The target is the 26 kDa mu-class glutathione S-transferase, isozyme 7, of the liver fluke Fasciola hepatica. The site considered here is a surface where several helices meet their connecting loops, mixing nonpolar side chains with charged groups and exposed backbone.

Target sequence: PAKLGYWKIRGLQQPVRLFLEYLGEEYEEHLYGRNDREKWLGDKFNMGLDLPNLPYYIDDKCKLTQSVAIMRYIADKHGMLGSTPEERARISMIEGAAMDLRIGFGLTCYNPKFEELKGDYLKGLPTTLKMWSDFLGDRQYLIGSSVSHVDFMVYEALDCIRYLAPQCLDDFPKLKEFKSRIEDLPKIKEYMKSERFIKWPLHSWTSPFGGGDAPPA

The binder is a 123-residue nanobody with this starting sequence: EVQLVESGGGLVQPGGSLTLSCAASGFTVSLFNMAWYRQAPGKKRELVAYIASDGSTTYMDSVKGRFTISRDNAKNSVYLQMNSLRAEDTAVYYCAKLSLFAVKPGNEKRMYWGQGTLVTVSS

A model of the two together, with the target as the first chain:
């Protein structure tokens, strides 16, 4: 089975976990806890990774870092990257936009002045969500009528953002339905009930928002 | 390489039944939308039945209640159970795999096709 390495957080690896669970692929995880920095540094340059980093993915043919590269490699193994330049470009566009969505949220959450910045983030959020709702349109999933890896990237971002803004999808029923549709996929529903599922922290343990041991009360 | 191999066609009397099979290789059937199409001599190829990756199904009006599309994930196969067959059901039947980019059935450029299996309904 493939081996995943990452911190014991959602972060950039959560979409990879969700995608592998959806596909029914077996994998093992090496999870580095909050006190395991030295353990990771001891492993980092001794695993044969070309550009060593977390997250990583290792199977019998490939050793990769960079979460989007990992997602694309897994998708490609299943014929899920498209077969024309236009199809591949559309997937790449969605990947980039999904990363913008998650990273934009993360950078706000990580900032030591988070409490001062969250107002501006929340003010801009409806415009961003409208863009995604309009893009999704009447389709069940981001590229069409079938699940792809980019659905998990956007799902993860939306789920993390909702901890800061629980009602953010109320004006965007198509996105709300999309999020529920992903959660209702049988293997995803089963995974989210399992002990393997990491609900918190959203990213770094030290992040002003999304860190620590548990969601806000 | 995607391959789809249809079987189960043959000659049958009106009112009879047949089960068509489509054995797939090179991809996992349950991850993709799958369909049966048919083409009668001199006619356009038309959608008969469709099964989405989530398991939902759709049928053309003339076969509703008579035909059932299903899949067996362990055998990586798709089936078409055809009951109460009529002369107008005579056609070559094709199994199709839709690409992830197909929004709905009917975009032939976004489909992979089998070789087909002939169904003849004749008294």
């Amino acid at each position: 089975p493939a081996k995943l390495g990452y911190w014991k957080i959602r972060g950039l690896q959560q979409p990879v976990r969700l995608f592998l669970e959806y596909l029914g692929e077996e994998y093992e995880e090496h999870l580095y806890g909050r006190n395991d920095r030295e353990k990771w540094l001891g492993d980092k340059f001794n695993m044969g990774l070309d550009l060593p980093n977390l997250p990583y993915y290792i199977d019998d043919k490939c050793k990769l870092t960079q979460s989007v590269a990992i997602m694309r490699y897994i998708a490609d193994k299943h014929g899920m990257l498209g077969s024309t330049p236009e199809e591949r470009a559309r997937i790449s566009m969605i990947e980039g936009a999904a990363m913008d969505l998650r990273i934009g949220f993360g950078l706000t959450c990580y900032n030591p002045k988070f409490e001062e910045l969250k107002g501006d983030y929340l003010k801009g959020l409806p415009t961003t969500l409208k863009m995604w709702s309009d893009f999704l349109g009447d389709r069940q999933y981001l590229i069409g009528s079938s699940v792809s890896h980019v659905d998990f990237m956007v799902y993860e971002a939306l789920d993390c953002i909702r901890y800061l803004a629980p009602q953010c999808l109320d004006d965007f029923p198509k996105l709300k339905e999309f999020k529920s549709r992903i959660e209702d996929l049988p293997k995803i529903k089963e995974y989210m009930k399992s002990e393997r599922f990491i609900k918190w922290p959203l990213h770094s343990w030290t992040s002003p928002f999304g860190g620590g041991d548990a969601p806000p009360a | 390489e995607v391959q789809l191999v249809e079987s189960g066609g043959g000659l049958v009397q009106p009112g009879g039944s047949l089960t068509l099979s489509c054995a797939a290789s090179g991809f996992t059937v349950s991850l993709f939308n799958m369909a049966w199409y048919r083409q009668a001599p001199g006619k356009k190829r038309e959608l008969v039945a469709y099964i989405a990756s989530d398991g939902s199904t759709t049928y053309m009006d003339s076969v509703k209640g008579r035909f059932t599309i299903s899949r067996d994930n362990a055998k990586n196969s798709v089936y078409l159970q055809m009951n109460s067959l009529r002369a107008e059901d005579t056609a070559v039947y094709y199994c199709a795999k839709l690409s992830l980019f197909a929004v709905k059935p009917g975009n032939e450029k976004r489909m992979y096709w089998g070789q087909g299996t002939l169904v003849t309904v004749s008294s």

Residues are numbered sequentially along each chain, without an antibody numbering scheme. All structures and binding changes come from a computer prediction of each variant's interface, and none is measured. Each candidate is built on and compared with the best design so far, the incumbent. The first incumbent is the starting nanobody, which cannot be placed reliably on the target.

Ser30→Arg, in CDR1, is predicted to be helpful and is carried forward. The nanobody now takes a defined position, with Arg30 hydrogen-bonded to the backbone of target Leu23. Arginine's long side chain plausibly reaches a carbonyl that serine cannot.

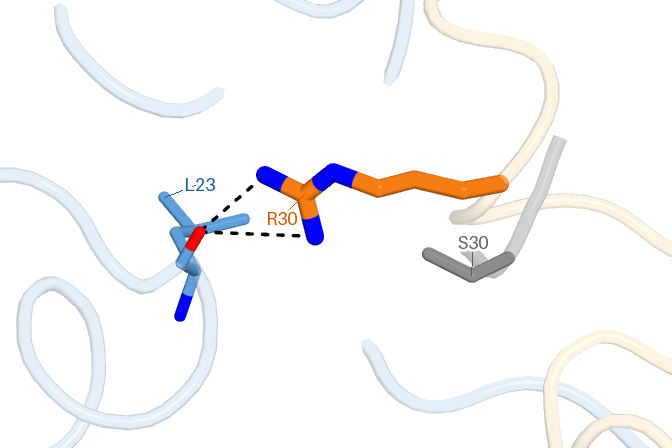
Ser30→Arg beside target Leu23, with the old side chain in gray, the new one in orange and the target in blue. These views use one predicted model apiece and draw its polar contacts as dashes; the text goes by what most predictions agree on, which may be fewer bonds.

Phe101→Lys, in CDR3, comes out far behind in the prediction. The incumbent's ring rests against target Glu87, Arg90, Ile91 and Ile143, whereas the lysine variant has no dependable placement. A charged amine is probably a poor partner for the two isoleucines.

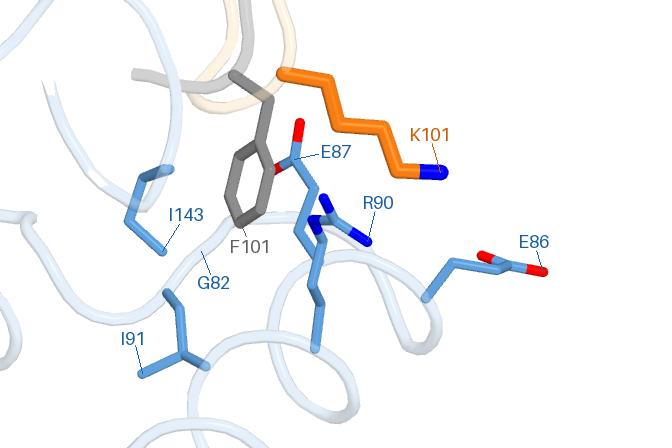
Phe101→Lys with target Glu87, Arg90, Ile91 and Ile143.

Phe32→Ser/Asn33→His/Phe101→Glu is predicted to be very harmful. Besides the ring at 101, it replaces one that lies against target Met80 and an asparagine that hydrogen-bonds to target Ser145. The docking becomes uncertain. Lost nonpolar contact is a likely cause, although the replacements cannot be judged separately.

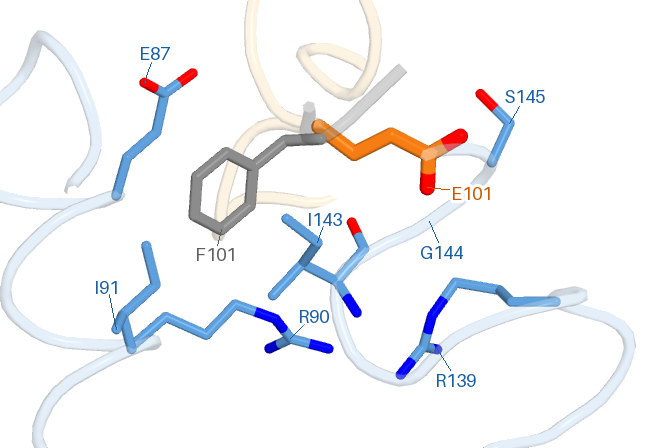
Phe101→Glu with target Glu87, Arg90, Ile91 and Ile143.

Arg30→Trp/Leu31→Gln/Phe101→Lys falls far behind in the prediction, with no convincing complex. In the incumbent, Arg30 bonds to target Leu23, and Leu31 nestles against target Tyr22, Leu23 and His78. Since Lys101 alone unsettles the model, this candidate says little about the CDR1 replacements.

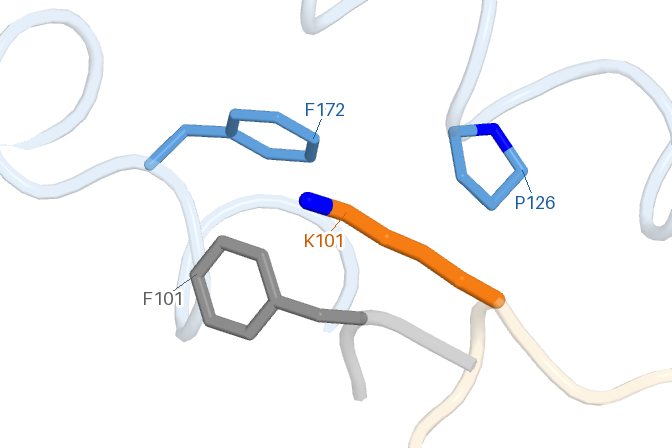
Phe101→Lys with target Pro126 and Phe172, the old binder overlaid on the new pose.

Val103→Glu, in CDR3, is predicted to be harmless but brings no gain, so the incumbent stays. Valine only grazes target Arg139 and Ser145, while glutamate settles against the oppositely charged Arg139. Binder Arg110 gains a salt bridge to target Glu86, but binder Thr28 loses its packing against target His78, and these shifts may cancel.

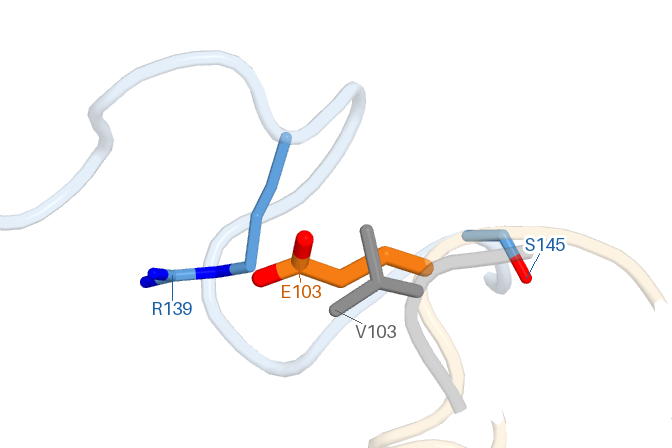
Val103→Glu with target Arg139 and Ser145.

Leu100→Phe, also in CDR3, comes out level in the prediction and is not kept. The ring preserves leucine's contacts with target Met80 and Ile143 and adds Ser146. Binder Asn33 and Ala102, however, each lose a hydrogen bond to target Ser145, perhaps offsetting the extra packing.

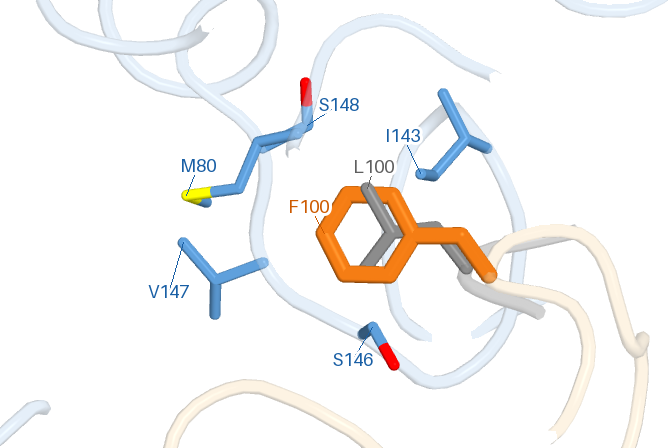
Leu100→Phe with target Met80, Ile143 and Ser146.

Leu100→Pro/Ala102→Thr/Val103→Glu comes out far ahead in the prediction and becomes the incumbent. Pro100 gives up target Met80, lies against Ile143 and Ser146, and makes a backbone-to-backbone hydrogen bond with Ser145. Binder residue 102 loses its own bonds to that serine, while Glu103 forms a salt bridge with target Arg139. Proline may stiffen CDR3 in a shape that suits the target loop. Glu103 alone changes little, so the gain appears to need one or both of the other replacements.

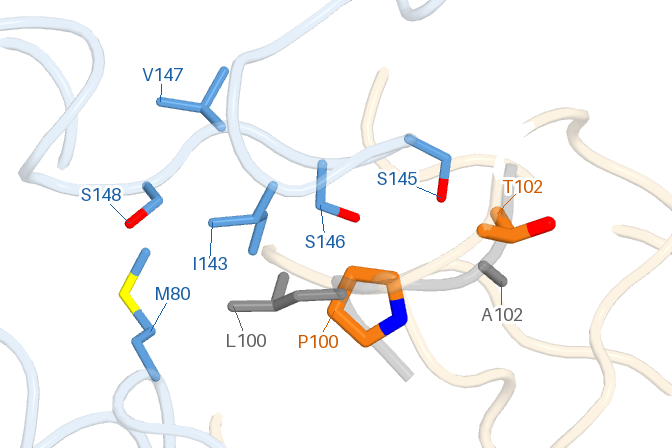
Leu100→Pro/Ala102→Thr with target Met80, Ile143, Ser145 and Ser146.

Arg30→Tyr/Lys97→Asn/Pro100→His is predicted to be severely harmful, leaving the nanobody's position unresolved. Binder Lys97 merely brushes target Gly79, so the likelier losses are the bonds from Arg30 and Pro100 to the target backbone, though neither is tested alone.

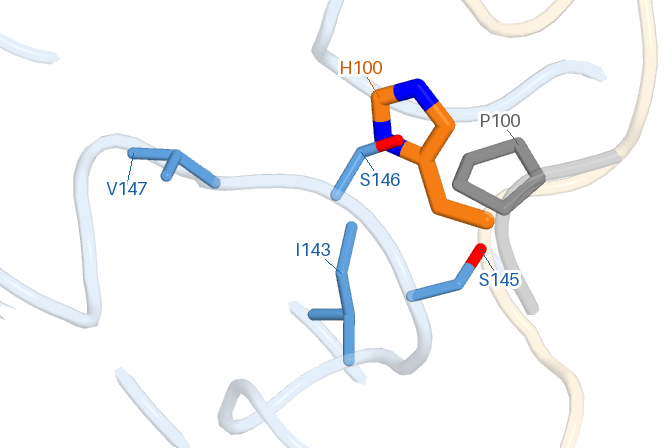
Pro100→His with target Ile143, Ser145, Ser146 and Val147.

With Phe32→Leu, the candidate comes out behind in the prediction. The CDR1 phenylalanine leans on target Met80, whereas leucine only skims Ser146. Aromatic rings pair well with methionine, and a smaller aliphatic group apparently cannot fill that role here.

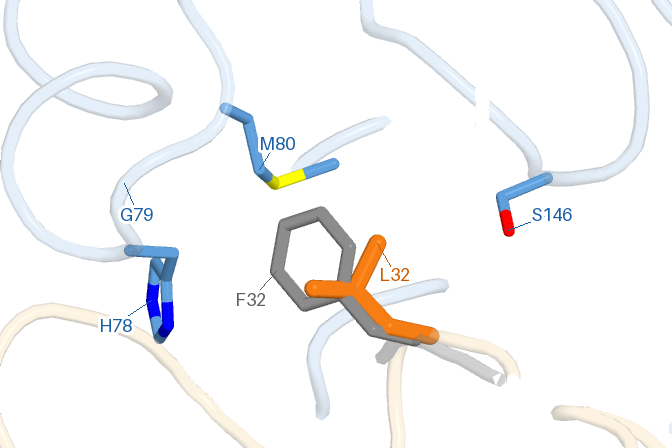
Phe32→Leu with target Met80 and Ser146.

Pro105→Ser, in CDR3, is predicted to be slightly helpful and is adopted. Neither residue makes much contact: proline lies at the edge of target Gln140 and Ser145, and serine at the edge of Asp138. Nearby, binder Thr102 gains a backbone-to-backbone bond with target Ile143 and packing against Gly144, and binder Lys104 bonds to the backbone of target Asp134. The salt bridge from Glu103 to target Arg139 is lost. Removing this proline may let the loop settle differently, for a small net gain.

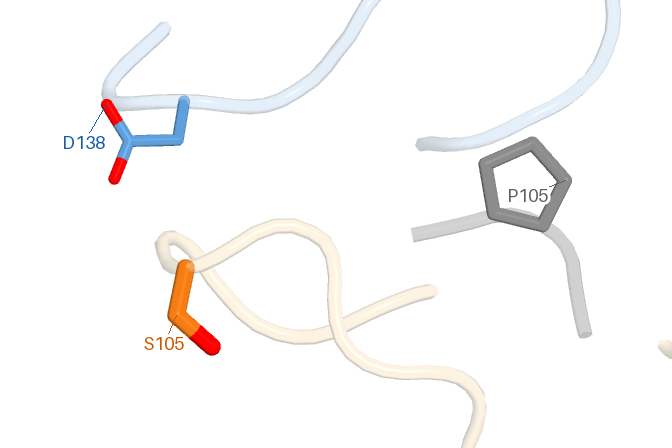
Pro105→Ser with target Asp138, the old binder overlaid on the new pose.

Ser105→Arg is predicted to be harmful. Arginine makes a hydrogen bond to target Gln140, but the recently gained contacts with target Ile143, Gly144 and Asp134 disappear. The new bond seems to come at the expense of the loop's overall fit.

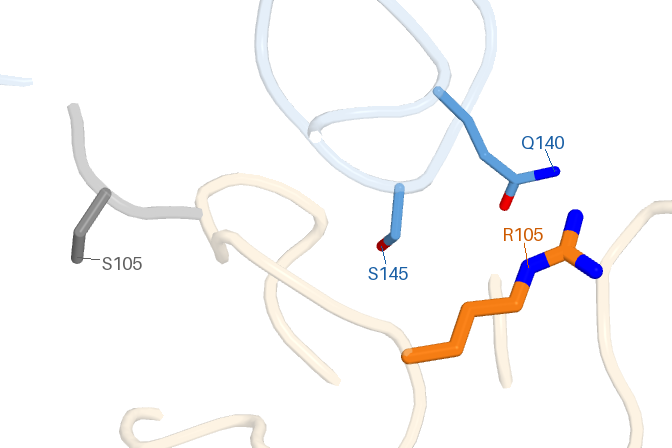
Ser105→Arg with target Gln140 and Ser145, the old binder overlaid on the new pose.

Pro100→Leu/Thr102→Ala/Glu103→Thr ends up far behind in the prediction. Leucine recovers target Met80 but loses Ser146 and the backbone bond to Ser145. Alanine keeps the bond to target Ile143 without the packing against Gly144, and binder residue 103 hardly reaches target Arg139 in either form. This again points to positions 100 and 102 without separating them.

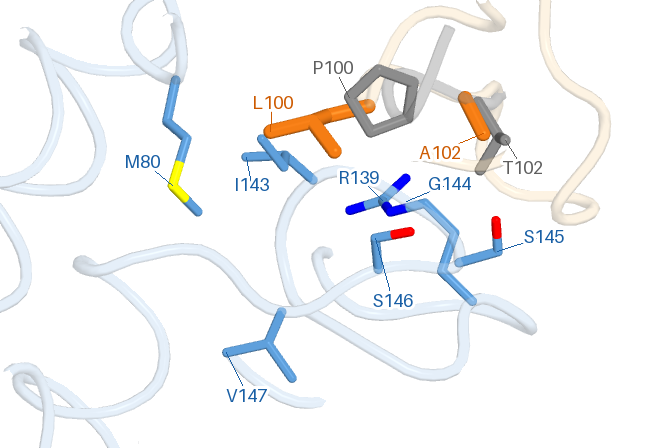
Pro100→Leu/Thr102→Ala with target Met80, Ile143, Gly144, Ser145 and Ser146.

Tyr112→Asn, at the end of CDR3, is predicted to be harmless, with no advantage that would displace the incumbent. Tyrosine rests on target Ser83, while asparagine finds no lasting partner. Binder Ser99 gains a hydrogen bond to target Glu87 as binder Thr102 and Lys104 lose contacts. The tyrosine therefore looks dispensable.

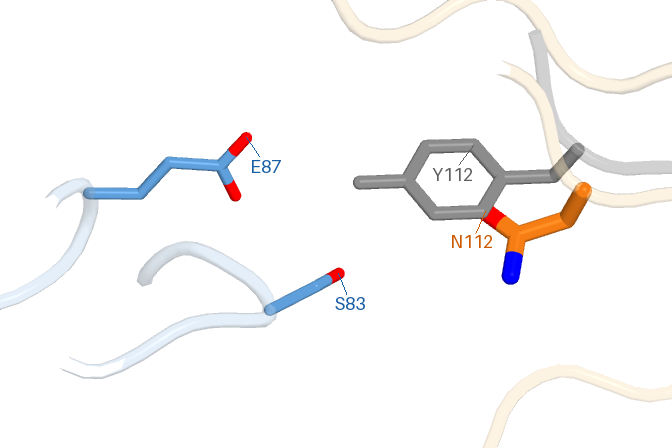
Tyr112→Asn with target Ser83 and Glu87.

Phe101→Tyr comes out behind in the prediction. The ring still meets target Gly82, Glu87 and Ile143 but exchanges Ile91 for Arg90, and binder Lys104 loses its bond to target Asp134. New hydrogen bonds elsewhere, to target Arg90 and Glu87, do not compensate. The added hydroxyl probably fits poorly against the nonpolar part of this patch.

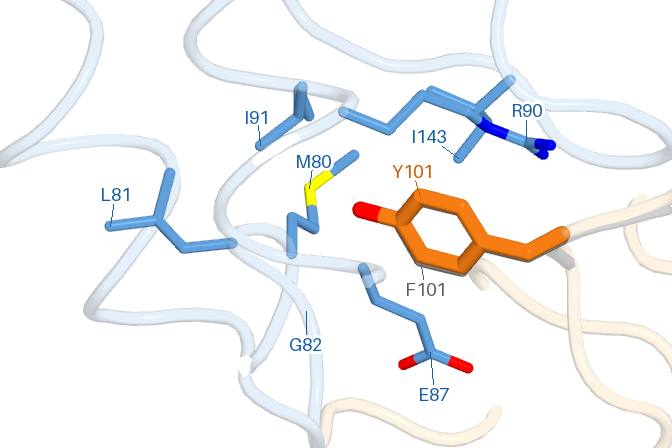
Phe101→Tyr with target Gly82, Glu87, Arg90, Ile91 and Ile143.

Arg30→Gly/Pro100→Leu/Met111→Phe is predicted to be strongly harmful, and no reliable arrangement emerges. Binder Met111 has no stable target contact, while Arg30 and Pro100 bond to target Leu23 and Ser145. Losing those anchors is a plausible explanation, though Phe111 may contribute.

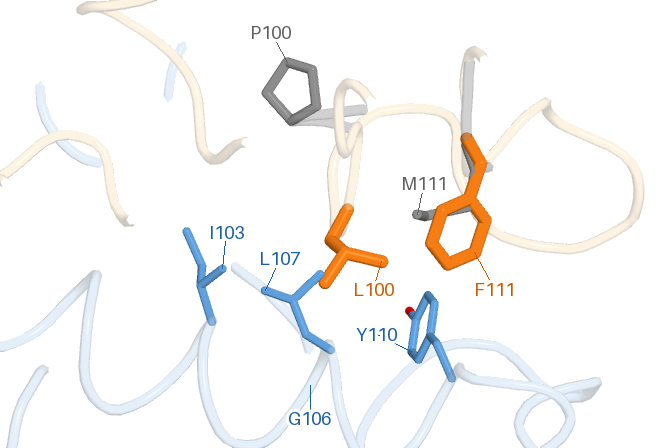
Pro100→Leu/Met111→Phe with target Ile103, Gly106, Leu107 and Tyr110, the old binder overlaid on the new pose.

The best design overall carries Ser30→Arg/Leu100→Pro/Ala102→Thr/Val103→Glu/Pro105→Ser. It comes out far ahead of the start in the prediction, although its interface is modelled with only moderate confidence.

Final sequence: EVQLVESGGGLVQPGGSLTLSCAASGFTVRLFNMAWYRQAPGKKRELVAYIASDGSTTYMDSVKGRFTISRDNAKNSVYLQMNSLRAEDTAVYYCAKLSPFTEKSGNEKRMYWGQGTLVTVSS

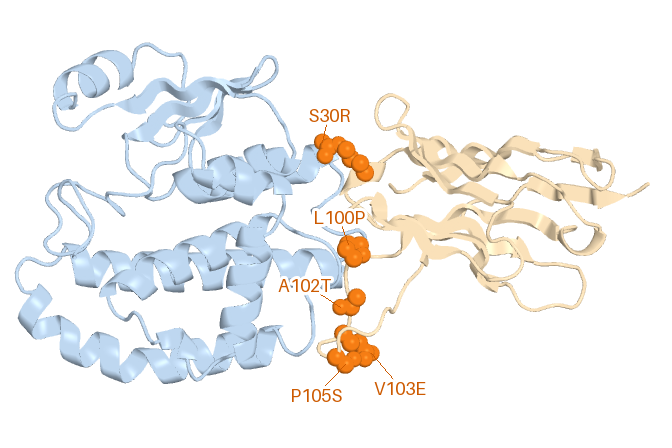
The final complex, with the target in pale blue, the binder in pale orange and the side chains that differ from the start as orange spheres.

Against this target, the predictions favor a binder that combines nonpolar packing with hydrogen bonds to exposed backbone. In CDR1, that means arginine at 30 reaching target Leu23 and phenylalanine at 32 against target Met80, with Leu31 lying on target Tyr22, Leu23 and His78. In CDR3, they favor phenylalanine at 101 against target Ile91 and Ile143, flanked by Pro100 and Thr102 along the target loop from Ile143 to Ser146. A small serine at 105 is mildly preferred, while the binder's Tyr112 and the Glu103 salt bridge appear optional. They disfavor a charge or a hydroxyl at 101, leucine at 32, arginine at 105, and combined replacements that remove Pro100.